Biochemist: The site on heat shock factor-binding protein 1 is mostly helix, with greasy side chains interspersed among polar and charged ones. How does a 65-residue minibinder cover the first kind while accommodating the second?

The target sequence: MAVMVKMMMIMMVRLQGKRGVLCLVVSQVQTLLQQMQDKFQTMSDQIIGRIDDMSSRIDDLEKNIADLMTQAGVEELDGENKIPATQKS

The starting binder: PSAEEVVKAELIMRLVQQVIPIIYGRGREKGYSKKEVASIIRDVANESDEPDDKRIGRAMLAVLA

The predicted pose of the binder on its target:
Amino acid sequence: MAVMVKMMMIMMVRLQGKRGVLCLVVSQVQTLLQQMQDKFQTMSDQIIGRIDDMSSRIDDLEKNIADLMTQAGVEELDGENKIPATQKS
Amino acid sequence: PSAEEVVKAELIMRLVQQVIPIIYGRGREKGYSKKEVASIIRDVANESDEPDDKRIGRAMLAVLA
Repeated sequence: MAVMVKMMMIMMVRLQGKRGVLCLVVSQVQTLLQQMQDKFQTMSDQIIGRIDDMSSRIDDLEKNIADLMTQAGVEELDGENKIPATQKS
Repeated sequence: PSAEEVVKAELIMRLVQQVIPIIYGRGREKGYSKKEVASIIRDVANESDEPDDKRIGRAMLAVLA
């Protein structure tokens, strides 16, 4: 236990004196890599899930609108006196 | 900058370059423009309180652009 702490302190001093990205202890790089991979996984899942959910929500909304129009279709149907704008000339 | 910060910056850029094609490709499959995908990325990054998550979001937006 005490030997490992002392070794880590020595390695930290050597890193300070080496100016090197390449001088980091392998375990420190592995931990940092794992942390970044976890963050990227979480963010990517959230982004992709948002993309997927928005598409699914649009489909659901279209169905809900159709259902509402059917349920309230007595009052207003698609195309009823609503001008479809200019006929394509 | 510390050696750890230099490595973190490199990892972020490499991971962003790896994941952006996947995210954008998924957005294209769903019919989203690059601008709409960027908006989603921005929204997800802003929902987190973590500075690293916001930094990752900015890097994603930069690579996507």

Structural biologist: We can judge each binder edit against the best design so far, the reference. All structures and binding outcomes here are computed predictions, and none is an experimental measurement.

Biochemist: Does Ile23Ala, in helix 1, disrupt association with the target?

Structural biologist: Yes, predicted association is severely disrupted. Ile23 rests against the target's Ile47 and Ile48, and with alanine there the binder cannot be placed reliably. A methyl group is presumably too short to cover that hydrophobic pair, so isoleucine stays.

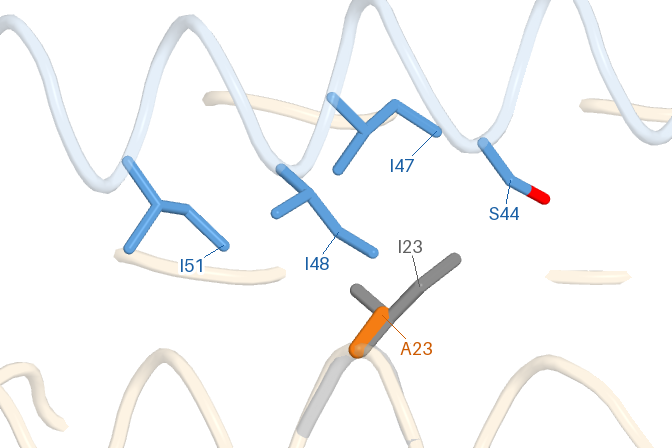
Ile23Ala overlaid on the reference pose near target Ser44, Ile47, Ile48 and Ile51, with the old side chain gray, the new one orange and target residues blue. Only one of the repeated predictions is pictured each time, with dashes for its possible hydrogen bonds; only those that persist from model to model count as bonds in the text.

Biochemist: How should Val44Ser, in helix 2, rank against the reference?

Structural biologist: Below it in predicted binding. Valine contacts the target's Gln46 and Ile47, while the serine variant has no dependable modelled arrangement. I infer that a small hydroxyl-bearing side chain is a poor partner for Ile47. We keep valine.

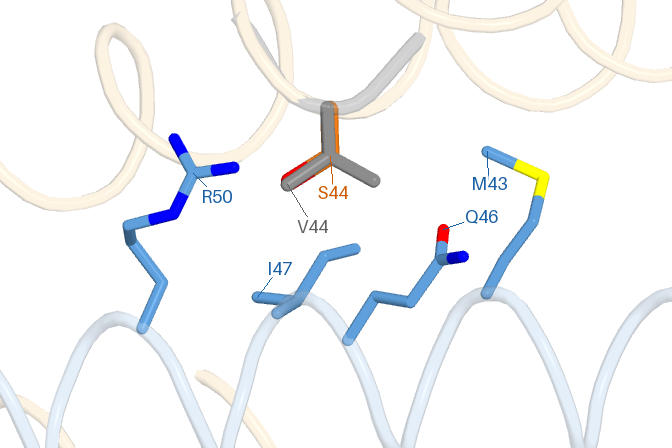
Val44Ser overlaid on the reference pose, with target Met43, Gln46, Ile47 and Arg50.

Biochemist: Rate Leu11Ile in helix 1: helps, hurts, or neutral?

Structural biologist: Neutral, as computed. Both isomers lie against the target's Leu32, Leu33 and Met36, so moving the branch point seems to preserve the hydrophobic fit. The starting design remains the reference.

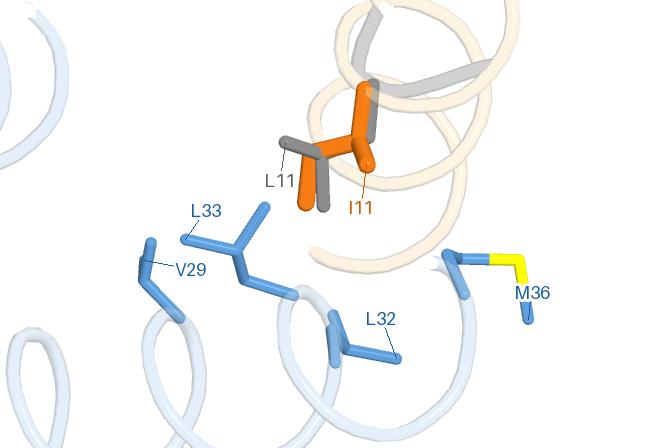
Leu11Ile with target Val29, Leu32, Leu33 and Met36, the old binder superposed on the new pose.

Biochemist: Predict the consequence of Val19Tyr, also in helix 1, for target engagement.

Structural biologist: Probably stronger engagement. Valine only grazes the target's Phe40 and Ser44. Tyrosine settles against Phe40, Gln41 and Ser44 and hydrogen-bonds to Gln37 and Gln41. An aromatic ring tipped with a hydroxyl appears to suit this half-greasy, half-polar patch. This variant becomes the reference.

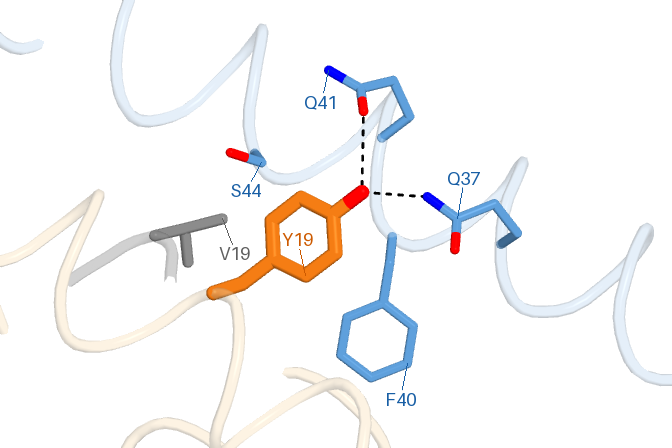
Val19Tyr with target Gln37, Phe40, Gln41 and Ser44.

Biochemist: Does Tyr19Gln bind less or more avidly than that new reference?

Structural biologist: Far less avidly, by prediction. Glutamine still touches the target's Phe40 and makes a hydrogen bond to Ser44, but gives up the bonds to Gln37 and Gln41 and the packing against Gln41 and Ser44. Hydrogen-bonding ability alone apparently cannot replace the ring's reach and surface. Tyrosine stays.

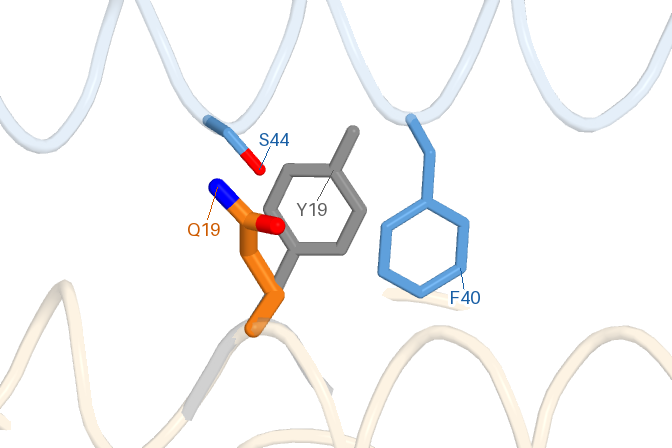
Tyr19Gln with target Phe40 and Ser44, the old binder superposed on the new pose.

Biochemist: Does Asp53Trp, in helix 3, leave the target bound more firmly?

Structural biologist: No, about as firmly in the model. Aspartate forms a salt bridge with the target's Lys39 and touches Met43. Tryptophan spreads over Thr42, Met43 and Gln46, while the binder's Asp52 takes up the bridge to Lys39. The changes may offset one another, and the edit is not kept.

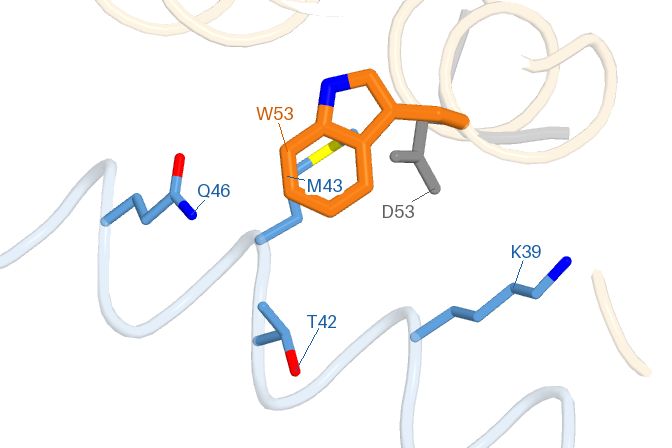
Asp53Trp with target Lys39, Thr42, Met43 and Gln46, the old binder superposed on the new pose.

Biochemist: Does Leu15Asp, in the binder's first helix, disrupt association?

Structural biologist: Yes, computed association suffers greatly. Leucine covers the target's Met36, Gln37 and Phe40, whereas aspartate reaches only Phe40. A new contact between binder Val6 and target Leu15 does not make up for it. Stripping water from a carboxylate in such nonpolar surroundings is probably costly, and leucine remains.

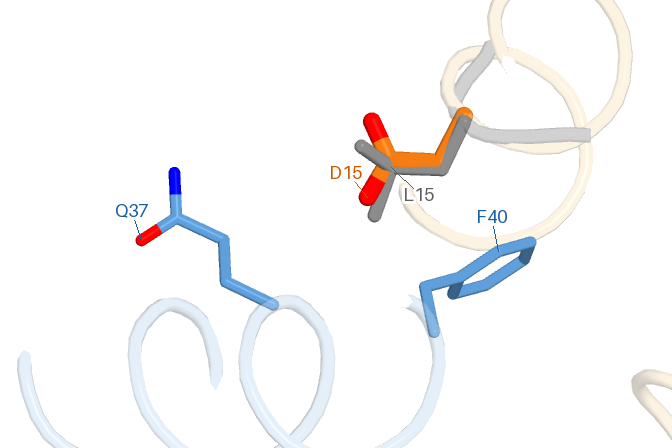
Leu15Asp with target Gln37 and Phe40, the old binder superposed on the new pose.

Biochemist: Where does Val16Ala, one residue along, rank?

Structural biologist: Above the reference in predicted binding, so it is carried forward. Both side chains touch the target's Phe40, and binder Asp53 loses its salt bridge to target Lys39, so the contacts do not explain the gain. Alanine favors helices more than valine does and might leave Phe40 more room, but that is conjecture.

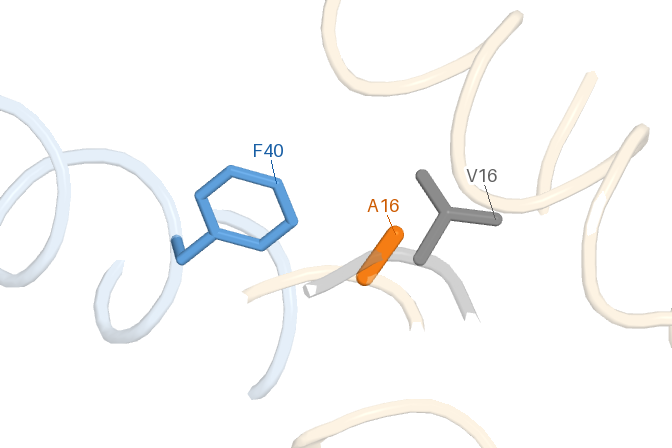
Val16Ala with target Phe40.

Biochemist: Does Ala45Phe in helix 2 help, hurt, or make no difference?

Structural biologist: It hurts predicted binding. Alanine scarcely reaches the target's Met43; phenylalanine makes full contact, and the bridge from binder Asp53 to target Lys39 returns. However, binder Val7 loses target Leu15, and binder Glu10 and Leu11 lose target Met11. The ring may shift the partners, buying local contact at a distant cost. Alanine stays.

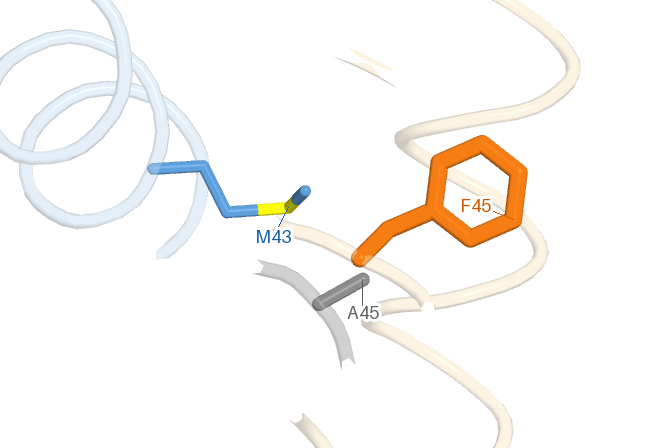
Ala45Phe with target Met43.

Biochemist: What do you predict for Leu11Ile now that the reference carries Ala16 and Tyr19?

Structural biologist: Probably no change in engagement. Here leucine contacts the target's Met7, Met11, Leu32 and Leu33, and isoleucine exchanges Met7 for Met36. Binder Val7 moves from target Leu32 to Val29, and binder Tyr19 gains packing and a hydrogen bond with target Gln37. This looks like an even trade, and leucine is retained.

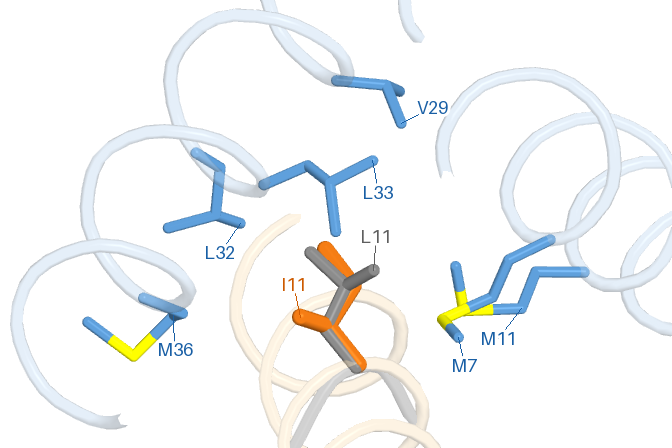
Leu11Ile with target Met7, Met11, Val29, Leu32, Leu33 and Met36.

Biochemist: Is binding less or more avid with Val6Ile, near the start of helix 1?

Structural biologist: About equally avid, as modelled. Valine touches the target's Leu15, while isoleucine finds no consistent partner. That contact seems to contribute little, and the reference is unchanged.

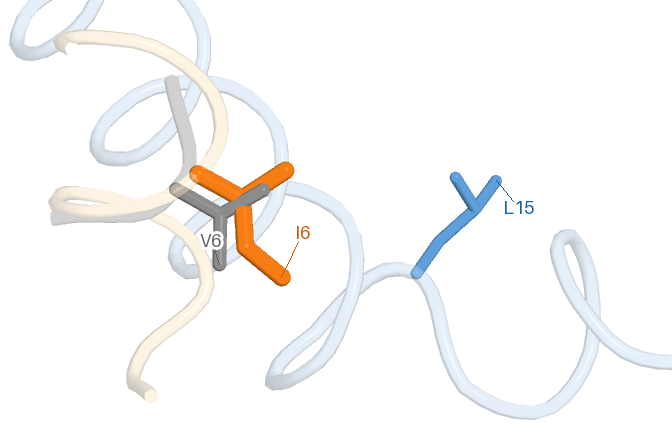
Val6Ile with target Leu15.

Biochemist: I'm curious whether Ile56Val, in helix 3, holds the target more firmly.

Structural biologist: No, the expected hold is much the same. Isoleucine meets the target's Lys39, Phe40 and Met43. Valine keeps the latter two, and binder Asp53 regains its bridge to Lys39. Covering the hydrophobic pair may be enough, but with no gain we keep isoleucine.

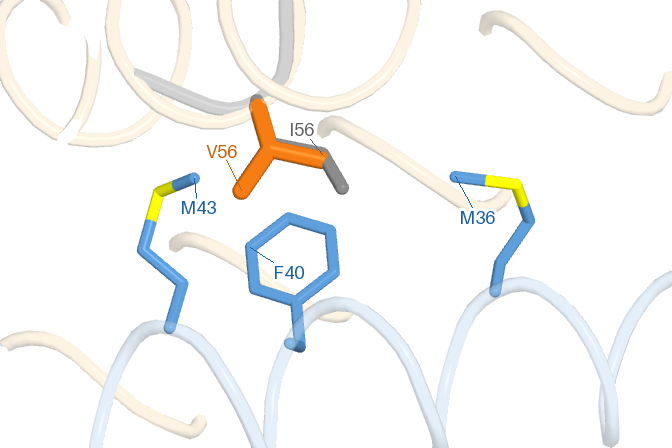
Ile56Val with target Met36, Phe40 and Met43, the old binder superposed on the new pose.

Biochemist: Does Tyr32Phe, in the loop after helix 1, disrupt association?

Structural biologist: No, association is predicted to improve. Tyrosine leans on the target's Ile51 and hydrogen-bonds to the backbone of Ser55. Phenylalanine forfeits that bond but nestles among Ile51, Met54, Ser55 and Ile58. Without a hydroxyl to satisfy, the ring is plausibly freer to settle on this largely nonpolar patch. This step gives us a new reference.

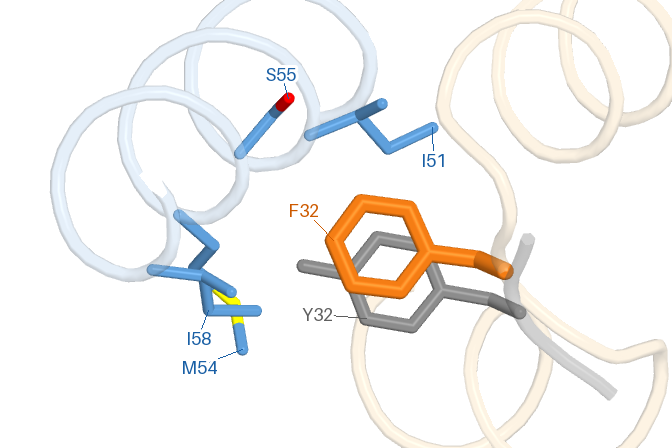
Tyr32Phe with target Ile51, Met54, Ser55 and Ile58.

Biochemist: How would you rank Met60Lys, in helix 3?

Structural biologist: Below the reference in computed binding. Methionine spans the target's Phe40 and Ile47. Lysine contacts Phe40 and Met43 and hydrogen-bonds to Ser44. That bond probably fails to repay the cost of bringing a charge among hydrophobic side chains, so methionine stays.

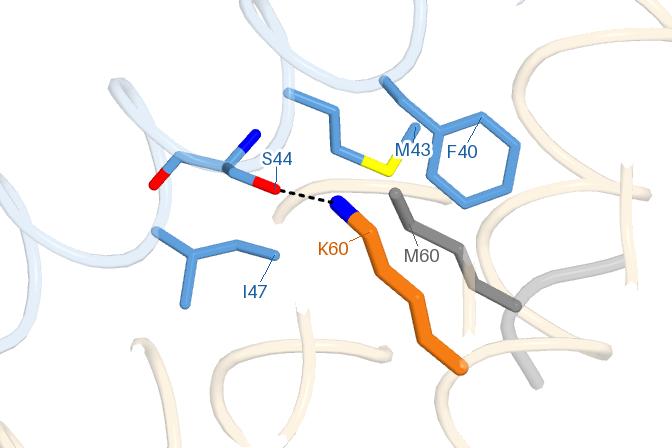
Met60Lys with target Phe40, Met43, Ser44 and Ile47.

Biochemist: Rate Arg14Asn in the binder's first helix: helpful, harmful, or neutral?

Structural biologist: Neutral, by prediction. Neither side chain keeps a lasting contact with the target, which is likely why length and charge matter little here. The reference stands.

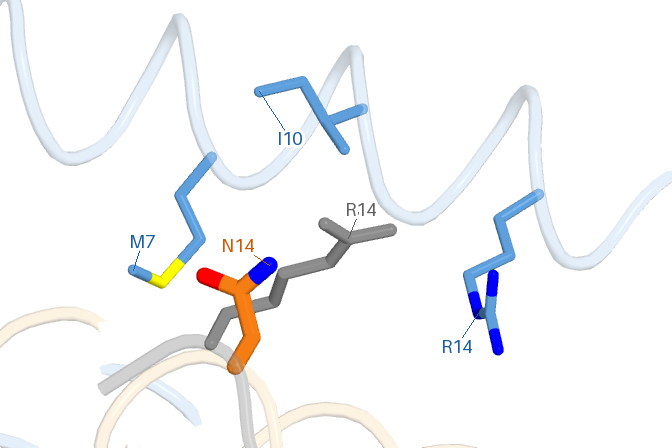
Binder edit Arg14Asn with the target's Met7, Ile10 and its own Arg14.

Biochemist: What would Phe32Arg, back in the loop, do to engagement?

Structural biologist: It is predicted to weaken it. Of the ring's target partners, Ile51, Met54, Ser55 and Ile58, arginine retains only Met54, although binder Asp53 again pairs with target Lys39. A flexible, charged chain seems a poor cover for this patch. Phenylalanine is kept.

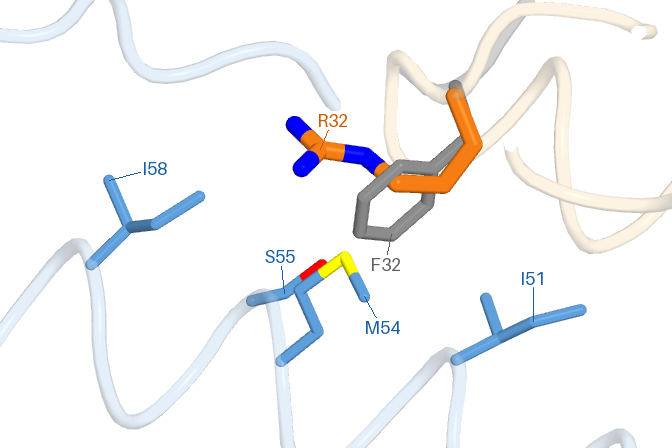
Phe32Arg with target Ile51, Met54, Ser55 and Ile58.

Biochemist: Would Arg26His, late in helix 1, bind less or more avidly?

Structural biologist: About equally avidly in the model. Arginine lies along the target's Ile48 and forms a salt bridge with Asp52. Histidine touches Ile48 and Ile51 and hydrogen-bonds to Asp52, while binder Lys30 supplies a replacement bridge. That compensation may account for the tie, and arginine remains.

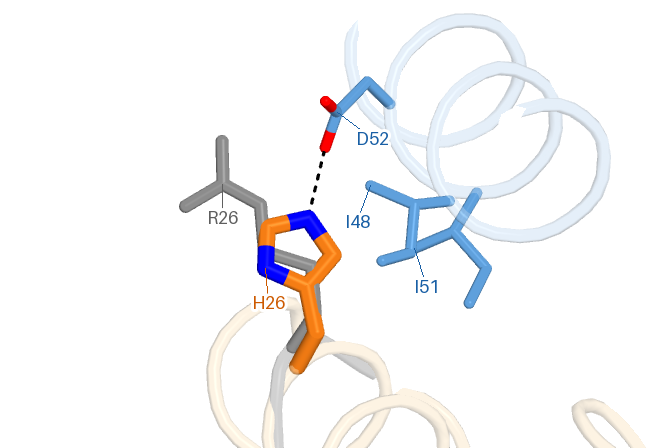
Arg26His with target Ile48, Ile51 and Asp52.

Biochemist: Is the target held more firmly with Met60Leu?

Structural biologist: No, just about as firmly, as computed. Leucine keeps the target's Phe40 but loses Ile47, and binder Glu36 picks up a contact with target Ser89. Lysine also loses Ile47, so this step suggests that its charge is the greater problem. We stay with methionine.

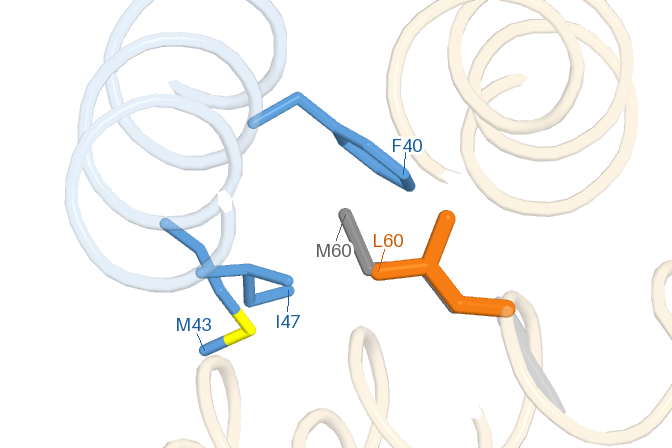
Met60Leu with target Phe40, Met43 and Ile47.

Biochemist: Does Val7Leu, in helix 1, disrupt association?

Structural biologist: No, predicted association is essentially unaffected. Valine contacts the target's Leu24 and Leu32, and leucine contacts Val29 and Leu32. One aliphatic partner apparently substitutes for another, and the edit is not adopted.

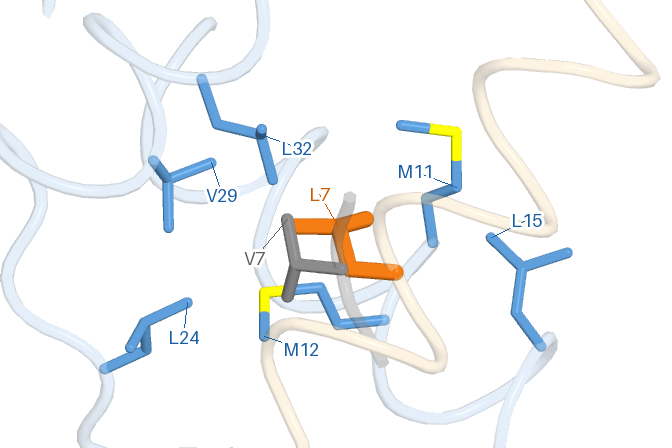
Val7Leu with target Met11, Met12, Leu15, Leu24, Val29 and Leu32.

Biochemist: Which design ranks best overall?

Structural biologist: Val16Ala + Val19Tyr + Tyr32Phe. Its predicted binding is far better than the starting design's, and its interface is modelled with confidence.

Its sequence: PSAEEVVKAELIMRLAQQYIPIIYGRGREKGFSKKEVASIIRDVANESDEPDDKRIGRAMLAVLA

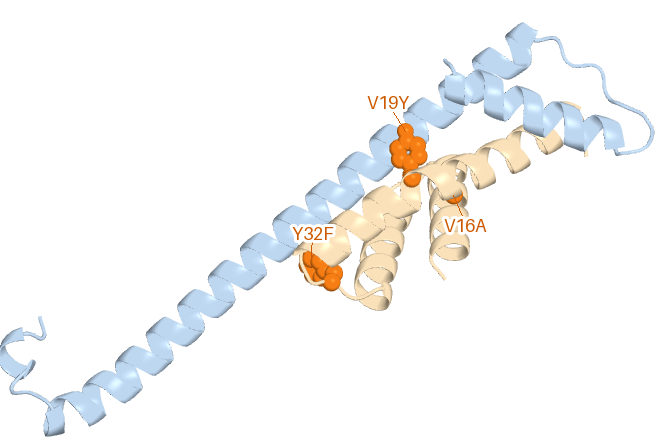
The final complex, with the target pale blue, the binder pale orange and the side chains of Val16Ala + Val19Tyr + Tyr32Phe as orange spheres.

Biochemist: So what does this target want from a binder?

Structural biologist: The predictions favor a continuous nonpolar face along the target helix. That means binder Leu15 against target Met36 and Phe40, binder Ile23 and Val44 around target Ile47, and methionine or leucine at position 60 beside target Phe40. They also favor small alanine at 16 and two rings matched to their surroundings: tyrosine at 19, which can both pack and hydrogen-bond to target Gln41, and phenylalanine at 32, among target Ile51, Met54 and Ile58.

Binder positions 6, 7, 11 and 56 accept the conservative swaps tried, and 14, 26 and 53 tolerate larger changes, with neighbors able to take over salt bridges. The predictions argue against the charged replacements at 15, 32 and 60, alanine at 23, serine at 44, giving up the ring at 19, and adding one at 45.